Minibinder edits against a DUF1150 domain-containing protein from Rhodobacterales

Target sequence: MTQEEVTTTEQKIVYIREVAVDDLPEEVQEQAEGLKTLYAIGGEDGEQLALARDRELAFIVARQNGMEPHSVH

Starting binder, 79 residues: SILEEFGVSEYPMKQRLKKMIRRGASPGELRAKRQFLKNLLRAVLPDYSEAELDRLARREFERMFRQALREVRRERAAQ

Backbone model:
């Protein structure tokens, strides 16, 4: 079995969504330093799992955690 | 922090740690969260070995946990 071949009918689905930095808590805005958009990785239950600087990184993060990422707006 | 240098905010994980601290999460739950941190580090440091990632995850988790604990204590003292 190669590392890229996983039978995953049980894989957790997560959603990758653009979020405006201005809409985030001030602590996060300070961390974002000049960025206007971040990408939130959220579970189906609404849990905020991570915030990433760009969409590609958000997908990588999700897949590293065994999740199935889908973009939404 | 290392995650933030590479574009992943620690804020969601720190907020989750604060909730876990308030409810007295088990050692197993804390180990699972550290594994999640290791996975985030692997995403941003793809050239690091598993041993290097493990050492880094332990260090970064301890730092974040201490920060979360201080914040919870400060918030309780202000009530």
């Amino acid at each position: 079995m190669t590392q890229e071949e996983v039978t995953t009918t049980e894989q957790k689905i997560v959603y990758i969504r653009e979020v405006a930095v201005d809409d985030l808590p001030e602590e996060v805005q300070e961390q974002a330093e000049g960025l206007k958009t971040l990408y939130a990785i959220g579970g189906e239950d609404g849990e905020q799992l991570a915030l990433a600087r760009d969409r590609e990184l958000a997908f990588i993060v999700a897949r590293q955690n065994g999740m199935e990422p889908h973009s939404v707006h | 922090s290392i995650l933030e240098e590479f574009g992943v905010s620690e804020y969601p994980m720190k907020q989750r740690l604060k909730k876990m601290i308030r409810r007295g999460a088990s050692p197993g739950e804390l180990r699972a969260k550290r594994q999640f941190l290791k996975n985030l580090l692997r995403a941003v440091l793809p050239d690091y070995s598993e041993a290097e990632l493990d050492r880094l995850a332990r260090r970064e988790f301890e730092r974040m946990f201490r920060q979360a604990l201080r914040e919870v204590r400060r918030e309780r003292a202000a009530q």

The site includes the target's Leu49–Ala52 strand and adjoining loops, a patch from Pro25 to Gln31, and a helix face from Leu57 to Asn65. All structures and binding outcomes here are computed, with nothing measured. Each design edits the current lead, the best binder so far, and its edits carry forward only if the modelled interaction gets stronger.

1. Binder Ala43, in helix 3, rests against target Val61 and Gln64: what does p.Ala43Met do? The modelled interaction gets much weaker. No reliable bound arrangement emerges, perhaps because methionine is too large to fit between the two helices.

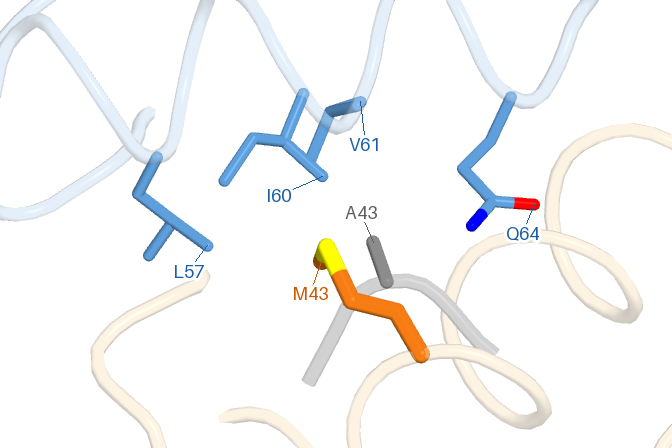
The p.Ala43Met edit, old side chain gray and new orange, with target Leu57, Ile60, Val61 and Gln64 in blue. In every panel, a dashed line is a polar contact in that particular model; the text counts only contacts that most of the models share.

2. What follows from p.Arg16Lys/p.Asn39Leu, given that Arg16 forms a salt bridge with target Glu47 and Asn39 hydrogen-bonds to target Asn65? The modelled interaction weakens, and the binder's placement becomes uncertain. Lysine keeps the charge, whereas leucine's side chain cannot hydrogen-bond, so position 39 is the likelier cause, though neither edit is isolated.

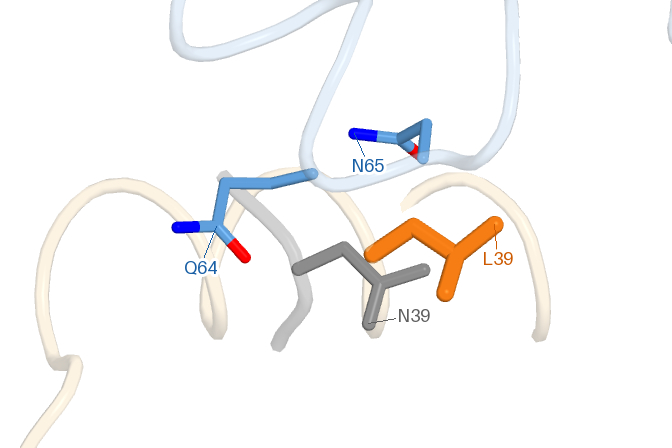
The p.Asn39Leu edit with target Gln64 and Asn65.

3. Binder Pro12, in helix 2, lies on target Gln48, Ala50 and Leu51: how does p.Pro12Phe fare? The modelled interaction stays about the same. Phenylalanine touches the same residues, suggesting room for a large ring but little benefit from one.

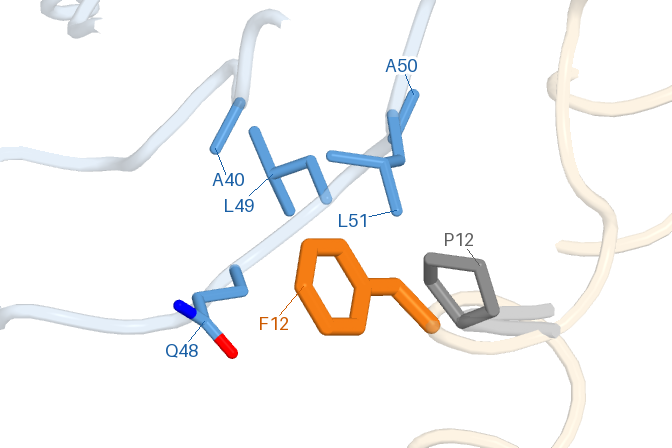
The p.Pro12Phe edit with target Ala40 and Gln48 through Leu51.

4. What happens with p.Glu4Ser/p.Tyr11Gln, where Glu4 hydrogen-bonds to target Gln31 and Tyr11 covers target Pro25, Glu27 and Val28? The result is a far weaker modelled interaction, with no dependable picture of the complex. Serine may be too short to reach its partner, and glutamine lacks tyrosine's broad ring; either loss could matter.

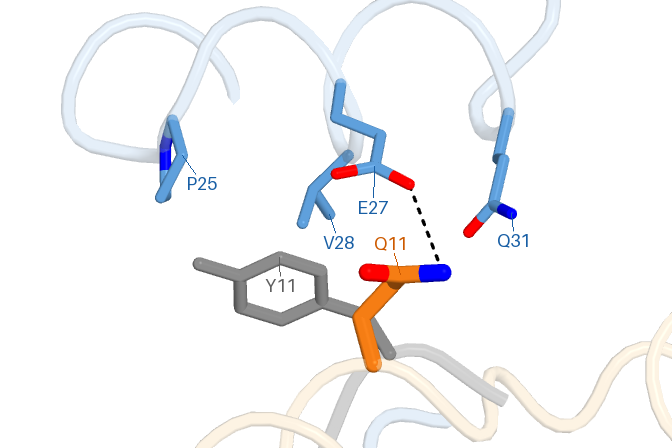
The p.Tyr11Gln edit with target Pro25, Glu27, Val28 and Gln31.

5. Binder Arg42 leans on target Gln64: what is the effect of p.Arg42Asn? Little changes in the strength of the modelled interaction. The shorter asparagine only grazes that glutamine, so this contact probably contributes little.

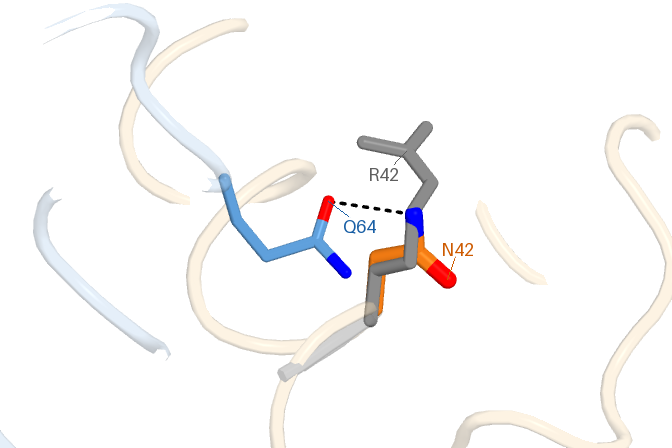
The p.Arg42Asn edit with target Gln64.

6. Binder Lys14, in helix 2, forms a salt bridge with target Glu27: what does p.Lys14Arg bring? The modelled interaction gets stronger, making this the current lead. Arginine keeps the bridge, and its flat guanidinium group may engage the carboxylate better. The gain comes even though binder Glu4 now sits near the like charge of target Glu27.

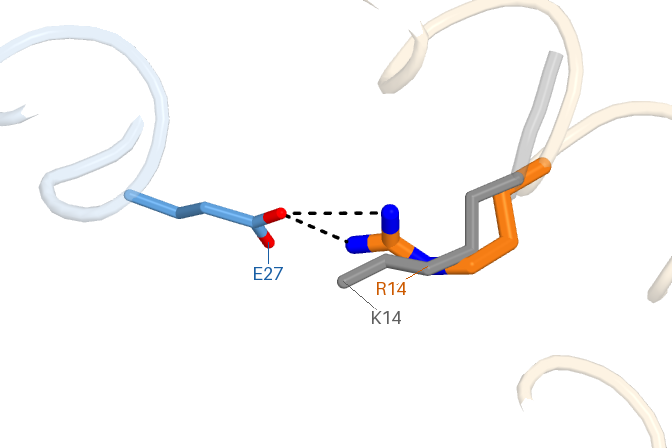
The p.Lys14Arg edit with target Glu27.

7. Neither Gly28 in binder helix 3 nor Arg66 in helix 4 consistently touches the target: how does p.Gly28Lys/p.Arg66Glu turn out? The modelled interaction is essentially unchanged. Neither new side chain finds a lasting partner, which probably explains why the altered charges matter little.

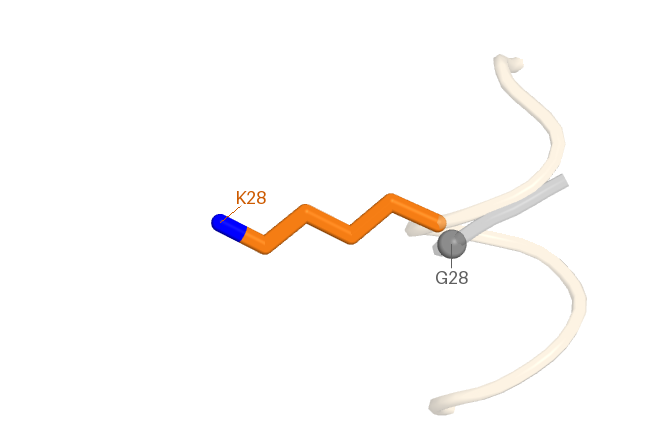
The p.Gly28Lys edit, with no target residue near enough to draw.

8. Binder Leu40, in helix 3, sits against target Val61: what comes of p.Leu40Met? It strengthens the modelled interaction and joins Arg14 in the current lead. Methionine keeps the valine contact, and binder Ala43 now also reaches target Ile60. A flexible, unbranched side chain may let the helices settle together more snugly.

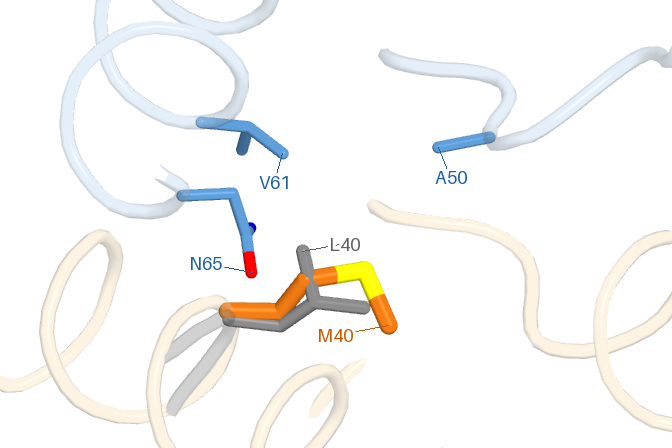
The p.Leu40Met edit with target Ala50, Val61 and Asn65.

9. What does p.Phe6His/p.Met20Ala do, when Phe6 makes a backbone hydrogen bond to target Arg53 and Met20 has no regular target contact? A stronger modelled interaction results, and both edits carry forward. His6 merely brushes target Leu57, without the earlier hydrogen bond, and Ala20 stays out of the interface. These contacts do not explain the gain, and neither edit can be credited alone.

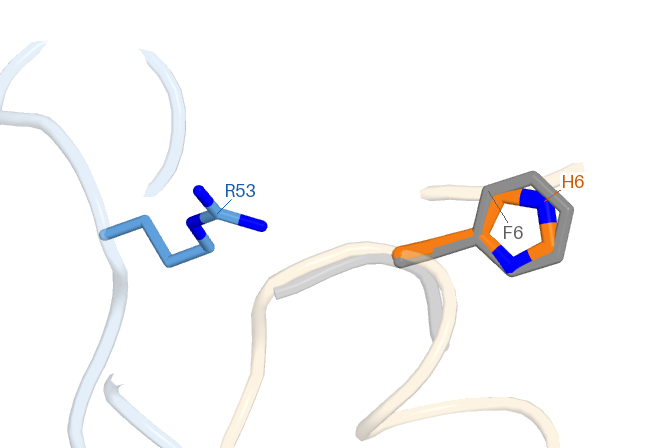
The p.Phe6His edit with target Arg53.

10. Binder Met13 skims target Leu49, while binder Arg16 touches that leucine and bridges to target Glu47: how does p.Met13Tyr/p.Arg16Met compare? The modelled interaction holds roughly level. Tyr13 makes no lasting contact, and Met16 keeps only the leucine. The salt bridge may be dispensable when nonpolar packing remains, although the edits could offset each other.

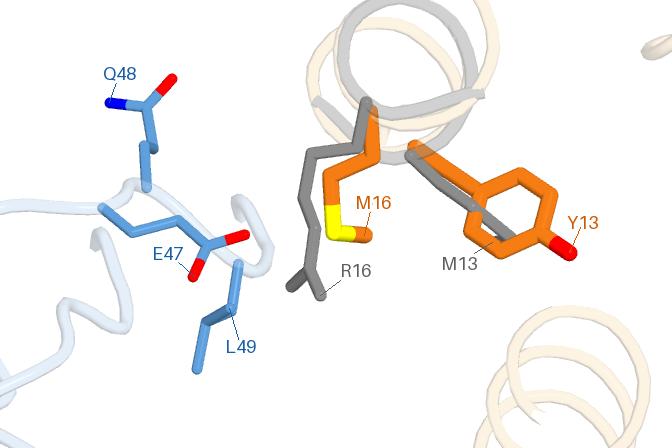
The p.Met13Tyr/p.Arg16Met edits with target Glu47, Gln48 and Leu49.

11. What follows from p.Pro12Gln/p.Asn39Gln, with Pro12 on target Gln48, Ala50 and Leu51, and Asn39 touching target Gln64 and hydrogen-bonding to Asn65? The modelled interaction gets weaker. Gln12 adds a hydrogen bond to target Gln48 and contact with Leu49, but Gln39 retains only packing against target Asn65. Binder Glu4 and Ser9 also lose some packing. As in design 2, losing asparagine's hydrogen bond is a plausible but unproven cause.

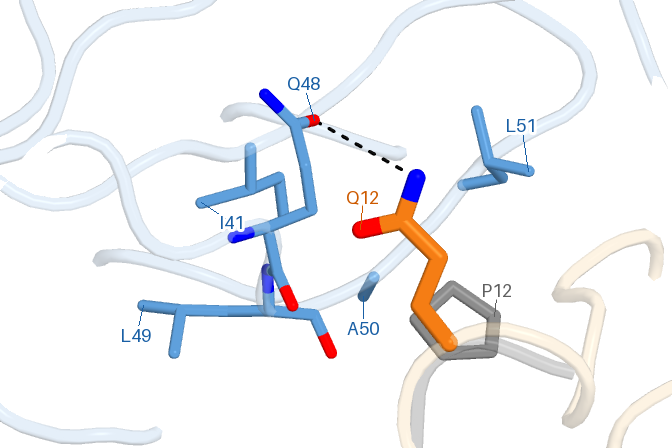
The p.Pro12Gln edit with target Ile41 and Gln48 through Leu51.

12. Binder Ala43 meets target Ile60, Val61 and Gln64, while binder Gln67 has no settled target partner: what does p.Ala43Leu/p.Gln67Arg yield? The modelled interaction weakens sharply, despite a new salt bridge from Arg67 to target Glu27. Binder positions 39, 42 and 43 all lose their packing against target Gln64. Together with design 1, this suggests that bulk at position 43 wedges the helices apart.

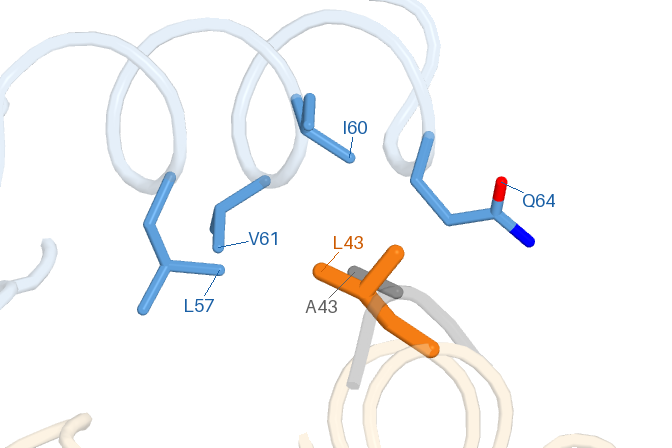
The p.Ala43Leu edit with target Leu57, Ile60, Val61 and Gln64.

13. Gly7, in a binder loop, shares a backbone-to-backbone hydrogen bond with target Arg53: how does p.Gly7Ser fare? It gives a weaker modelled interaction. Serine keeps the bond and rests on that arginine, and binder Phe36 reaches target Leu49, but binder Ala43 loses target Ile60 and Gln64. Glycine may permit a loop shape that seats helix 3 better.

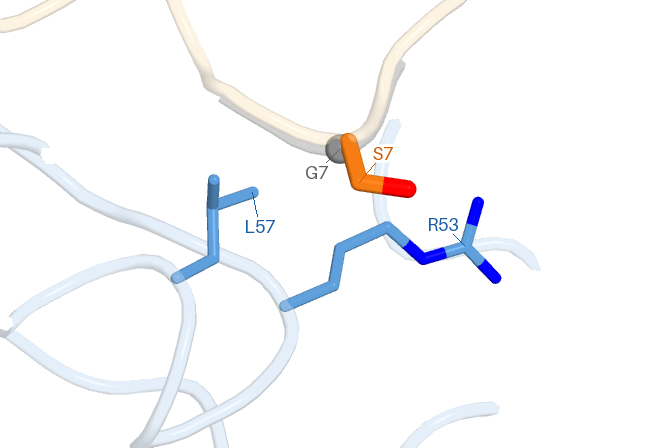
The p.Gly7Ser edit with target Arg53 and Leu57.

14. What happens with p.Pro12Val/p.Met64Leu, where Pro12 contacts target Gln48, Ala50 and Leu51 and Met64 lies outside the interface? The modelled interaction grows stronger, and both edits enter the current lead. Binder Val12 and Phe36 each add contact with target Leu49, while binder Tyr11 and Arg16 lose packing against target Glu27 and Glu47, respectively. Compact, nonpolar valine may suit the strand, though Leu64, still off the interface, could help indirectly.

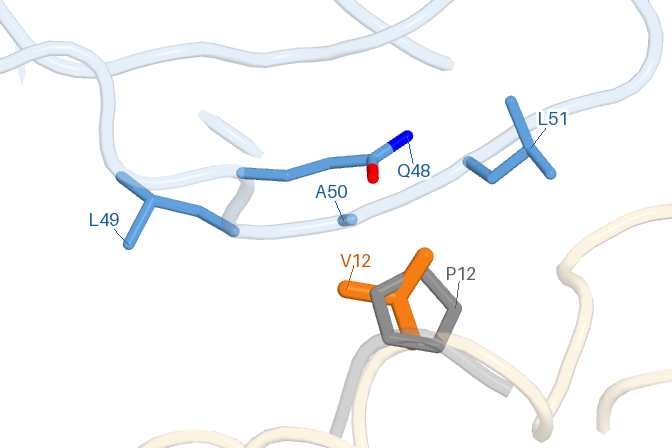
The p.Pro12Val edit with target Gln48 through Leu51.

15. Binder Arg16 pairs with target Glu47 and lies against target Leu49: what is the effect of p.Arg16Glu? The modelled interaction comes out weaker. Glutamate loses both contacts and only just reaches target Gln48. Since methionine is tolerated in design 10, charge repulsion or lost packing is a likelier reason than the missing bridge alone.

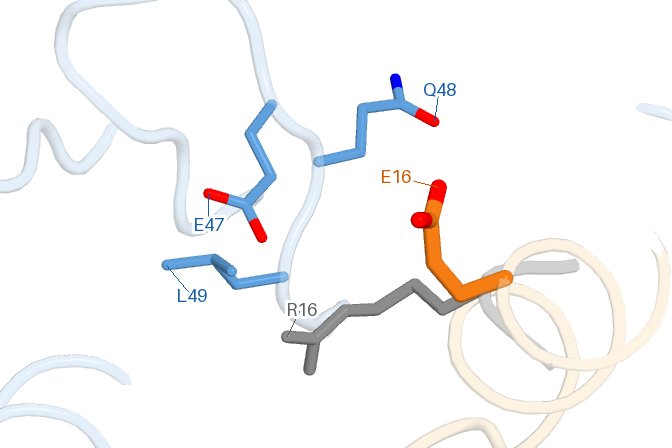
The p.Arg16Glu edit with target Glu47, Gln48 and Leu49.

16. Binder Tyr11 covers target Pro25 and Val28, and binder Arg42 touches target Gln64: what comes of p.Tyr11Gln/p.Arg42Ser? The pair weakens the modelled interaction. Ser42 gains a hydrogen bond to target Gln64, but Gln11 keeps only the valine contact, and binder Ser9 loses its hydrogen bond to target Gln31. Position 42 tolerates shortening in design 5, so the missing aromatic ring is the more probable cause.

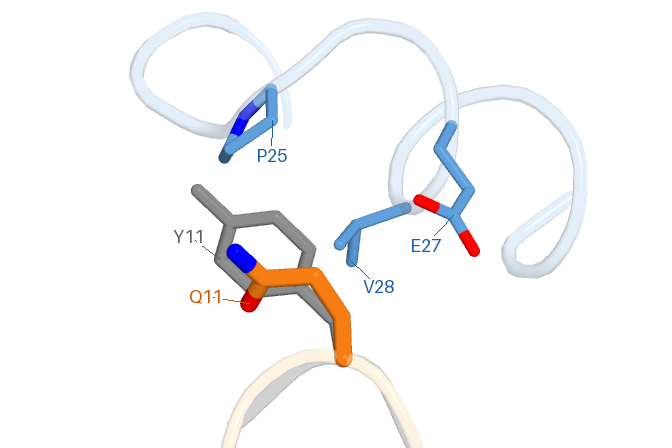
The p.Tyr11Gln edit with target Pro25, Glu27 and Val28.

The best overall is design 14, whose modelled interaction is much stronger than the starting binder's and whose interface is confidently predicted. It carries p.Phe6His/p.Pro12Val/p.Lys14Arg/p.Met20Ala/p.Leu40Met/p.Met64Leu.

Final sequence: SILEEHGVSEYVMRQRLKKAIRRGASPGELRAKRQFLKNMLRAVLPDYSEAELDRLARREFERLFRQALREVRRERAAQ

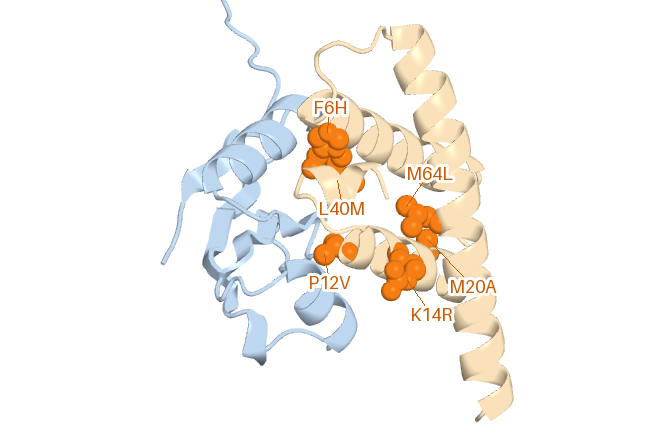
The final complex, target pale blue and binder pale orange, with side chains that differ from the start as orange spheres.

Along the target's strand, the predictions favor a binder loop with Gly7 and Ser9 bonded to the backbone of target Arg53 and Leu51, with glycine preferred over serine at position 7. Nonpolar Val12 appears to suit the strand surface. Binder position 16 is best served by a long side chain that reaches target Leu49 and brings no negative charge toward target Glu47. On the neighboring patch, the predictions favor binder Arg14 against target Glu27 and probably aromatic Tyr11 over target Pro25 and Val28.

Against the target's helix, they favor flexible binder Met40 and small Ala43 on target Val61, and probably Asn39 hydrogen-bonded to target Asn65. Binder position 42 appears more forgiving. The clearest thing to avoid is a bulky side chain at binder position 43.